# Reading a nanobody interface with a DUF370 protein

The target is a DUF370 domain-containing protein from Desulfitobacterium.

Target sequence: MFLHLGGDFLVNQQKVIAILDLETAMKNSTSENYLNSMKVNEKVRYISEIGKEKSLIITTEGNYLSPISSTTLLKRSLSIEEQINEN

Starting nanobody, numbered sequentially along the chain: QVQLQESGGGLVQAGGSLRLSCAVSGSILPIAAADWYRQAPGKQRELVASLFNGRFTFYADSVKGRFTITRDNAKNTVYLQMNSLKPEDTAVYYCHAVFADPETREIGPDYWGQGTQVTVSS

Predicted structure:
């Protein structure tokens, strides 16, 4: 089960911890503290160009900055579940 | 090499304003985040303001509504506008920048300026 994050990036959906909308996350103090720490303390990859990110995907193996909205990534996740359940 | 040069510090009376500048030079990498930190004597360095990917801002509660971080991409310069200054704002202010590495597609490395003194008198 893989979630497409944009470009050539696929992640194992079972390893995804959270999908955050960046605009909303920067307005919450707990999310702000994490974002400020992770940029120097965690492995963070960006999928497209810096400045075009809409979402942060937190996984057990590293973090991703995706140009794809958190709403769209959620829909993709639910679509994968539907395909599996229709077997 | 990458250099972050702060300027605009100085002595100001309480209630006054200063604008700090951080000129970023020597980098071919895009800036993923730009920050201002401060350190008062005998205290730990604290994050004051952050501009993530040029779009999202964060401010410490102690400065919200008084301080504004901005960036001029054409001049590759980050600013901190400080209004309604208080004696508690007295500190050395440091610019901090985090860059993106297009080869690895990772954010990092990060660099610090040498600091500029801001002193707010009663």
């Amino acid at each position: 089960m893989f979630l497409h994050l944009g470009g050539d990036f696929l992640v194992n959906q079972q390893k995804v911890i959270a999908i955050l909308d960046l605009e909303t996350a920067m307005k919450n103090s707990t999310s702000e503290n994490y974002l400020n720490s992770m940029k120097v303390n965690e492995k963070v990859r960006y999928i497209s160009e810096i400045g075009k990110e809409k979402s942060l995907i937190i996984t057990t193996e590293g973090n991703y900055l995706s140009p794809i909205s958190s709403t769209t990534l959620l829909k993709r996740s639910l679509s994968i579940e539907e395909q599996i359940n229709e077997n | 090499q990458v250099q972050l040069q702060e300027s605009g510090g100085g002595l100001v009376q309480a209630g006054g304003s200063l604008r700090l500048s951080c000129a970023v030079s020597g980098s071919i990498l895009p800036i993923a985040a730009a920050d201002w930190y401060r350190q008062a004597p005998g205290k730990q360095r604290e994050l004051v303001a952050s501009l993530f990917n040029g779009r999202f801002t964060f401010y410490a509660d102690s400065v919200k509504g008084r301080f504004t971080i901005t960036r001029d991409n054409a001049k590759n310069t980050v600013y901190l506008q400080m209004n309604s200054l208080k004696p508690e704002d007295t500190a050395v202010y440091y610019c901090h920048a985090v860059f993106a590495d297009p080869e690895t597609r990772e954010i990092g490395p990060d660099y610090w300026g040498q600091g500029t003194q801001v002193t707010v008198s009663s």

All structures and binding effects here come from computation, so treat them as predictions rather than laboratory results.

## CDR2 and the target's helices

Round 1 makes the binder edits N53->K, F58->N and E106->I. In CDR2, N53 hydrogen-bonds to target E53 and F58 rests against target E32, while E106 in CDR3 lies against target K43 and R45. Predicted affinity falls sharply, and the variant has no reliable bound position. Removing an acid from between two basic residues is one plausible cost, though any of the edits could be responsible.

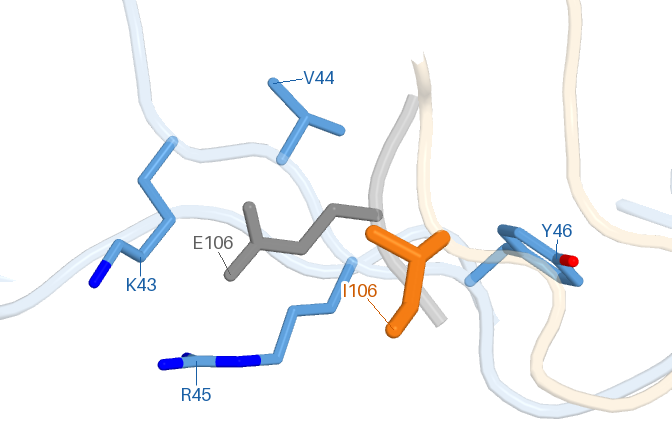
Binder edit E106->I overlaid on the earlier pose, with the old side chain gray, the new one orange and target K43, V44, R45 and Y46 blue. Each close-up shows one of several predicted models, with close polar atoms joined by dashes; the text counts only contacts that most of the models share.

The starting design remains the incumbent, meaning the best so far. Round 2 tries F52->N and D101->Q on it. Binder F52 touches target L65, and D101 in CDR3 makes a backbone hydrogen bond to target Y46. This pair is strongly disfavored by the calculation, and no dependable pose emerges. Glutamine keeps the same backbone, so I suspect the loss of the ring, since a small amide is a poor partner for leucine.

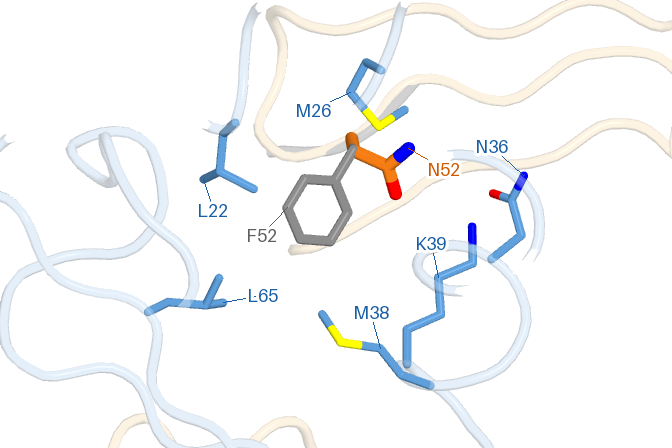
Binder edit F52->N overlaid on the earlier pose, near target M38, K39 and L65.

Round 3 combines F56->Y and F58->I in CDR2. Binder F56 covers the target's helical residues L22, E23 and M26, and F58 meets target E32. Predicted affinity rises, and both edits carry forward.

Y56 keeps the ring's contacts and adds a hydrogen bond to the backbone of target E53, while I58 reaches target M26 as well as E32. Binder framework residue Y37 gains a hydrogen bond to target N36, although binder R55 loses its bonds to the target backbone. The added hydroxyl and the extra nonpolar contact could each help.

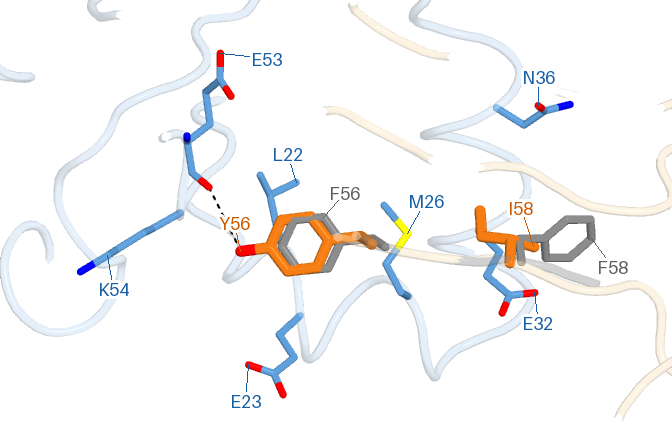
Binder edits F56->Y and F58->I beside target L22, E23, M26, E32 and E53.

## CDR3, the target's strand and the CDR2 rings

Round 4 brings P30->L, A100->V, R105->D and D110->T. P30 in CDR1 grazes target I50. In CDR3, A100 contacts target Y46 and I50, D110 touches target V40, and R105 pairs backbone to backbone with target Y46, also bonding to the main chain of Y46 and I47. The set is expected to reduce affinity greatly, and its placement is uncertain. Replacing a long cation with a short acid at 105 may disrupt the bonds along the target's strand.

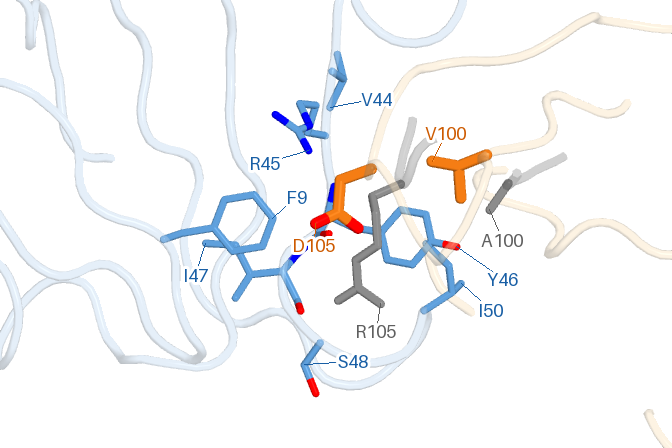
Binder edits R105->D and A100->V overlaid on the earlier pose, near target Y46, I47 and I50.

Round 5 pairs N53->Y with R105->E. Binder N53 touches target G51 and bonds to E53, while R105 holds the backbone of target Y46 and I47. Predicted affinity falls steeply, leaving no trustworthy contacts to inspect. Charge reversal at 105 is again a suspect, but tyrosine may also be too bulky beside the target's loop.

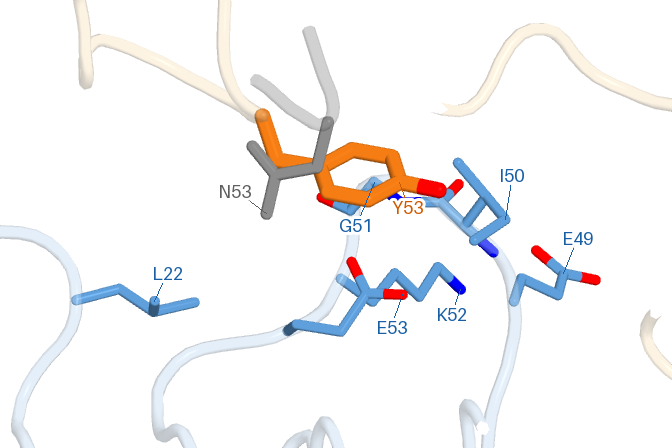
Binder edit N53->Y overlaid on the earlier pose, beside target I50, G51, K52 and E53.

In round 6 the edits are F52->Y and Y56->Q. In the incumbent, F52 sits against target L22, M26 and L65, while Y56 covers target L22, E23 and M26 and bonds to the E53 backbone. The calculation strongly disfavors the variant and cannot place it reliably. Both edits add polarity against a largely hydrophobic patch, where shedding water probably costs more than it returns.

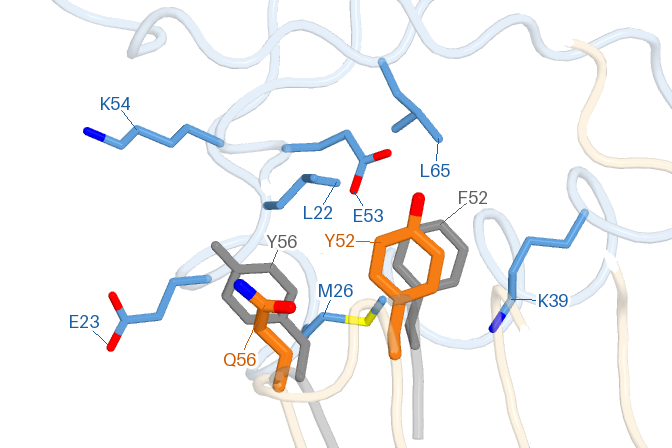
Binder edits F52->Y and Y56->Q with target L22, M26, E53 and L65.

Round 7 tests T57->D in CDR2 and V98->I in CDR3. T57 only brushes target M26, and V98 leans on target K39. Predicted affinity falls a long way.

D57 has no lasting target contact, while I98 still meets target K39. Binder R55 regains its bond to the target G51 backbone, but binder Y37 loses target N36 and binder D110 loses target V40. The added charge or bulk may shift the fit, though these modest changes do not fully explain so large a drop.

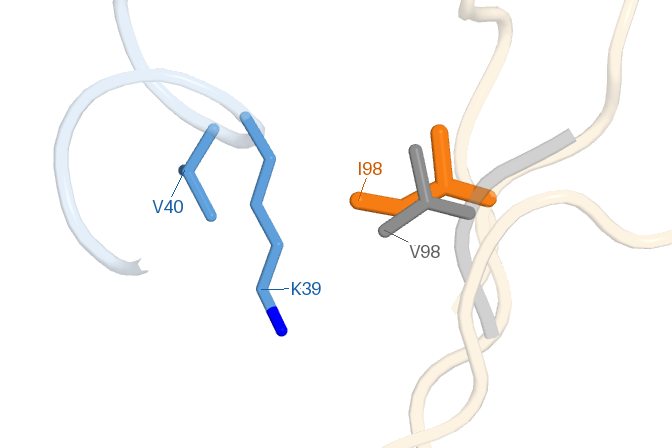
Binder edit V98->I next to target K39 and V40.

Round 8 makes Y56->L and R105->T. Y56 spans target L22, E23 and M26 and bonds to the E53 backbone, and R105 bonds to the backbone of target Y46 and I47. Together the edits are expected to reduce affinity severely, and the bound arrangement is unresolved. Leucine lacks tyrosine's flat face and hydroxyl, and threonine lacks arginine's reach, so either loss could matter.

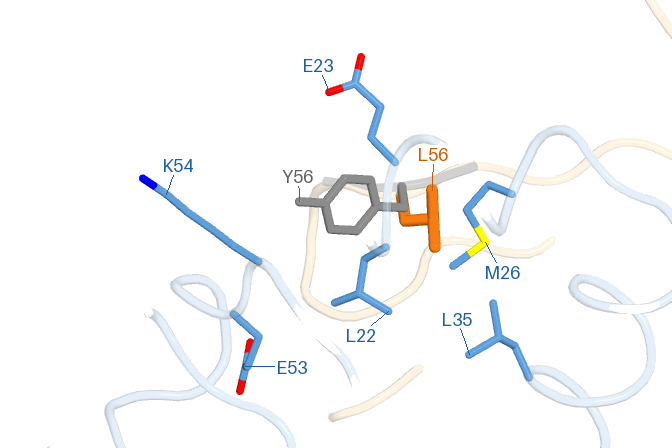
Binder edit Y56->L overlaid on the earlier pose, near target L22, E23, M26 and E53.

## Around target Y46 and K39

Round 9 introduces N53->S, A100->V and D110->Q. N53 touches target G51 and bonds to E53, A100 contacts target Y46 and I50, and D110 rests on target V40. The combination is favored by the calculation and becomes the incumbent.

S53 now hydrogen-bonds to both target Y46 and E53, while V100 and Q110 keep their predecessors' partners. Binder A32 gains contact with target Y46, and binder R55 engages target G51. Binder Y37, F52 and V98 lose their contacts with target N36, M26 and K39, respectively. A snugger fit around target Y46 may outweigh those losses. A100->V was also in round 4, a reminder that a group's result is no verdict on each member.

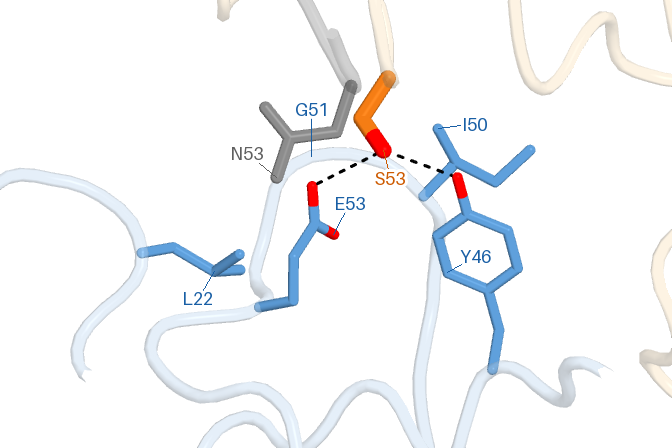
Binder edit N53->S among target Y46, I50, G51 and E53.

Round 10 applies A33->L and D35->Y in CDR1, plus S50->N and Y56->F in CDR2. The first three surround target K39: A33 touches it, D35 forms a salt bridge and S50 makes a hydrogen bond. Y56 contacts target L22, M26 and E53, bonding to the latter's backbone. Predicted affinity falls.

L33 only skims target L35 and K39. Y35 lies against target K39 and bonds to the N36 backbone, and N50 also bonds to target N36. F56 keeps ring contacts but lacks the hydrogen bond. Dismantling the lysine's polar surroundings and removing the hydroxyl at 56 probably cost more than is gained, even with a new salt bridge from binder R55 to target E53.

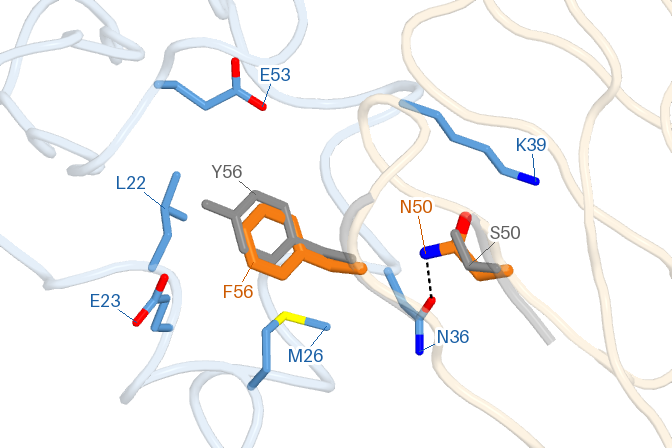
Binder edits Y56->F and S50->N with target L22, M26, N36, K39 and E53.

Round 11 tries D35->N, S53->Y, Y56->E and I58->R. D35 pairs with target K39, S53 bonds to target Y46 and E53, Y56 covers target L22, M26 and E53, and I58 touches target M26 and E32. The calculation heavily disfavors this set and finds no convincing pose. Likely liabilities include the lost salt bridge, crowding at 53 and an acid placed near target E53.

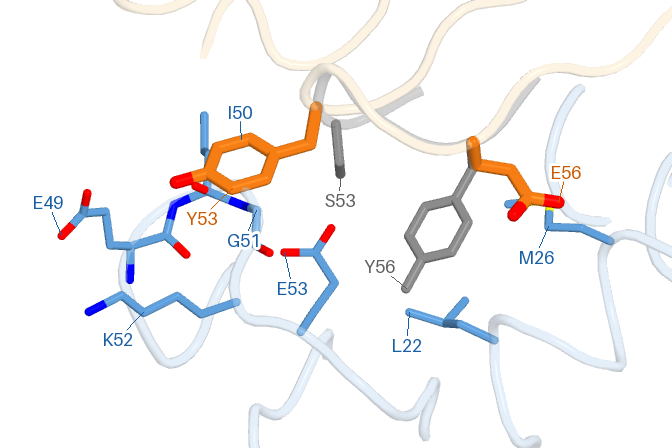
Binder edits S53->Y and Y56->E overlaid on the earlier pose, near target L22, M26, G51 and E53.

## CDR1, CDR2 and target E32 and G51

Round 12 combines I31->L, F52->L and I58->H. I31 in CDR1 grazes target I50, F52 now contacts target M38 and L65, and I58 meets target M26 and E32. The edits are expected to reduce affinity.

L31 stays marginal, and L52 loses the ring's partners, only brushing target K39 and Y46. H58 hydrogen-bonds to target E32 but gives up M26. The new bond apparently cannot make up for the lost hydrophobic packing.

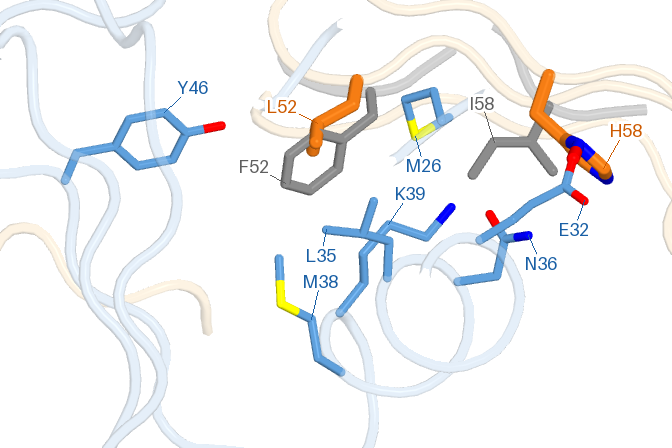
Binder edits I58->H and F52->L with target M26, E32, M38, K39 and Y46.

Round 13 makes R55->K and E103->R. R55 in CDR2 touches target G51 and bonds to the backbone of G51 and E53, while E103 in CDR3 has no persistent partner. Predicted affinity is essentially unchanged, so the incumbent stays. K55 keeps only the interactions with target G51, and R103 remains unengaged, suggesting that arginine's bond to target E53 is dispensable.

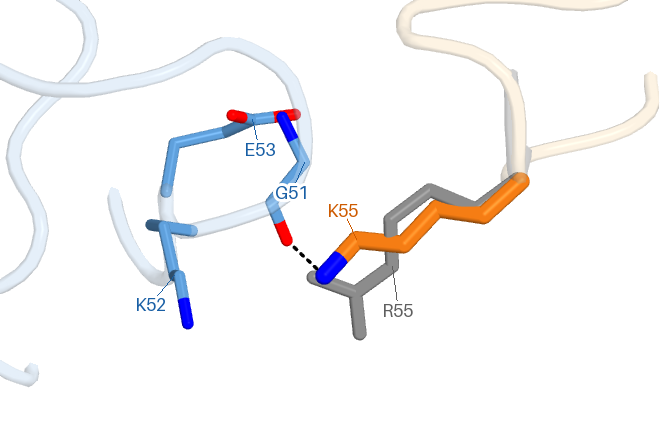
Binder edit R55->K beside target G51, K52 and E53.

Round 14 pairs I58->H with V100->R. I58 lies against target M26 and E32, and V100 against target Y46 and I50. This variant is disfavored by the calculation.

H58 bonds to target E32 and touches N36, R100 retains valine's partners, and binder S50 gains a bond to target N36. As in round 12, histidine loses target M26, which hints that this nonpolar contact matters. A charge beside target Y46 and I50 could also be costly.

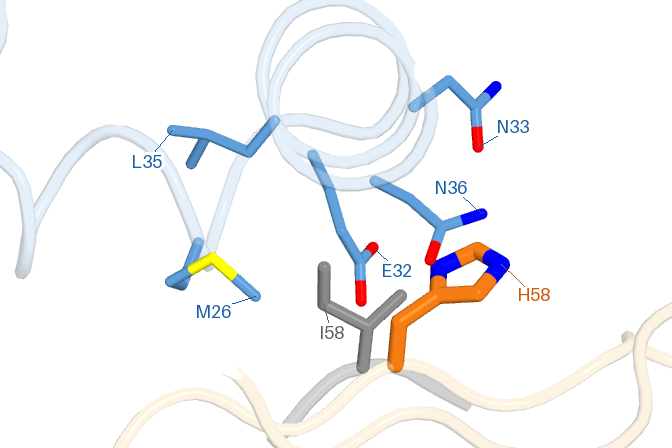
Binder edit I58->H near target M26, E32 and N36.

Round 15 tests S53->P, Y56->R and I58->T. S53 bonds to target Y46 and E53, Y56 contacts target L22, M26 and E53, and I58 touches target M26 and E32. Predicted affinity falls drastically, with no reliable pose. Proline cannot supply serine's hydroxyl bonds and restricts the loop, while the other edits probably weaken the hydrophobic cover over target M26.

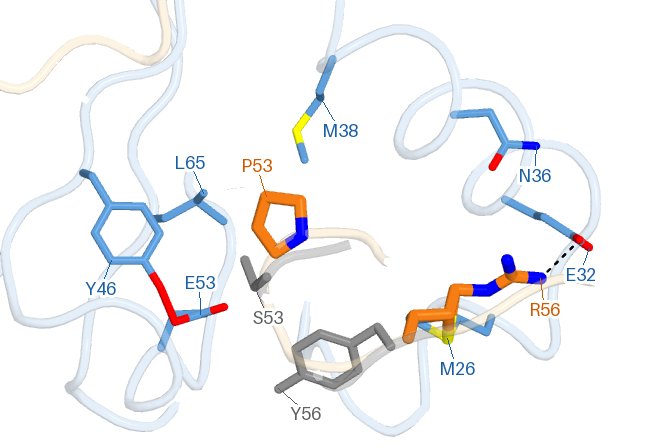
Binder edits Y56->R and S53->P with target M26, E32, Y46 and E53.

Round 16 makes I28->T, L29->R and A33->S in CDR1, along with R55->K. I28 and L29 have no stable target contacts, A33 touches target K39, and R55 bonds to the backbone of target G51 and E53. The set is expected to enhance affinity, and all four edits are kept.

S33 adds a hydrogen bond to target K39 while staying against it, and binder Y37 recovers its bond to target N36. K55 holds target G51, and T28 and R29 remain unengaged. Since the pair containing R55->K was neutral in round 13, serine is the most tempting explanation, although its effect is not isolated.

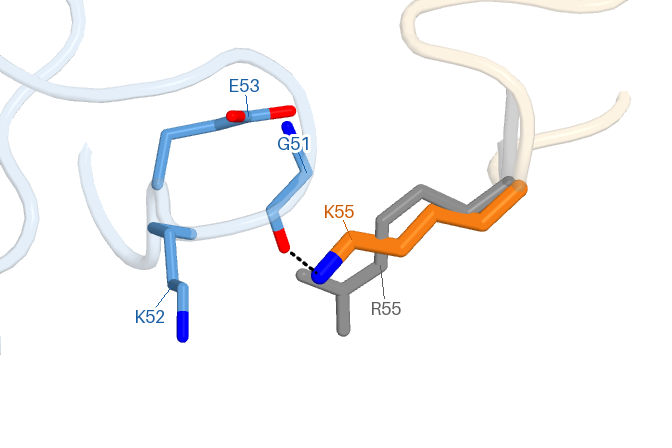
Binder edit R55->K against the target loop residues G51, K52 and E53.

## The interface as a whole

The round 16 design is the best overall, carrying I28->T, L29->R, A33->S, N53->S, R55->K, F56->Y, F58->I, A100->V and D110->Q. The calculation strongly favors it over the start, with moderate confidence in the modelled interface.

Its sequence: QVQLQESGGGLVQAGGSLRLSCAVSGSTRPIASADWYRQAPGKQRELVASLFSGKYTIYADSVKGRFTITRDNAKNTVYLQMNSLKPEDTAVYYCHAVFVDPETREIGPQYWGQGTQVTVSS

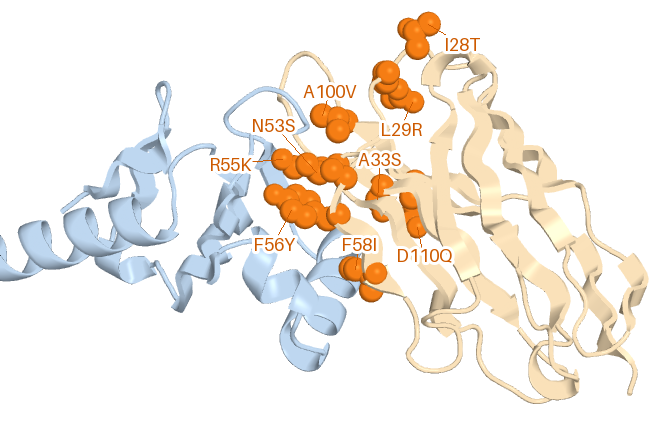
The whole complex, with the target pale blue, the binder pale orange and side chains that differ from the start as orange spheres.

Because every round combines edits, the preferences at single positions are inferences. Over target L22, M26 and L65, the predictions favor hydrophobic cover from CDR2: phenylalanine at binder 52, isoleucine at 58, and tyrosine at 56, which can also bond to the target E53 backbone. Around target K39, they favor an acid at binder 35 flanked by small hydroxyl side chains at 33 and 50.

Near target Y46 and the following loop, the favored choices are a small polar residue at binder 53, a compact nonpolar one at 100, and either lysine or arginine at 55. Along the strand, the favored design keeps binder R105 and I107 paired with the backbone of target Y46 and V44, and binder E106 forming salt bridges with target K43 and R45.

The predictions argue against removing the rings at binder 52 and 56, putting bulky residues or proline at 53, trading the packing at 58 for polarity, or replacing binder D35, R105 or E106.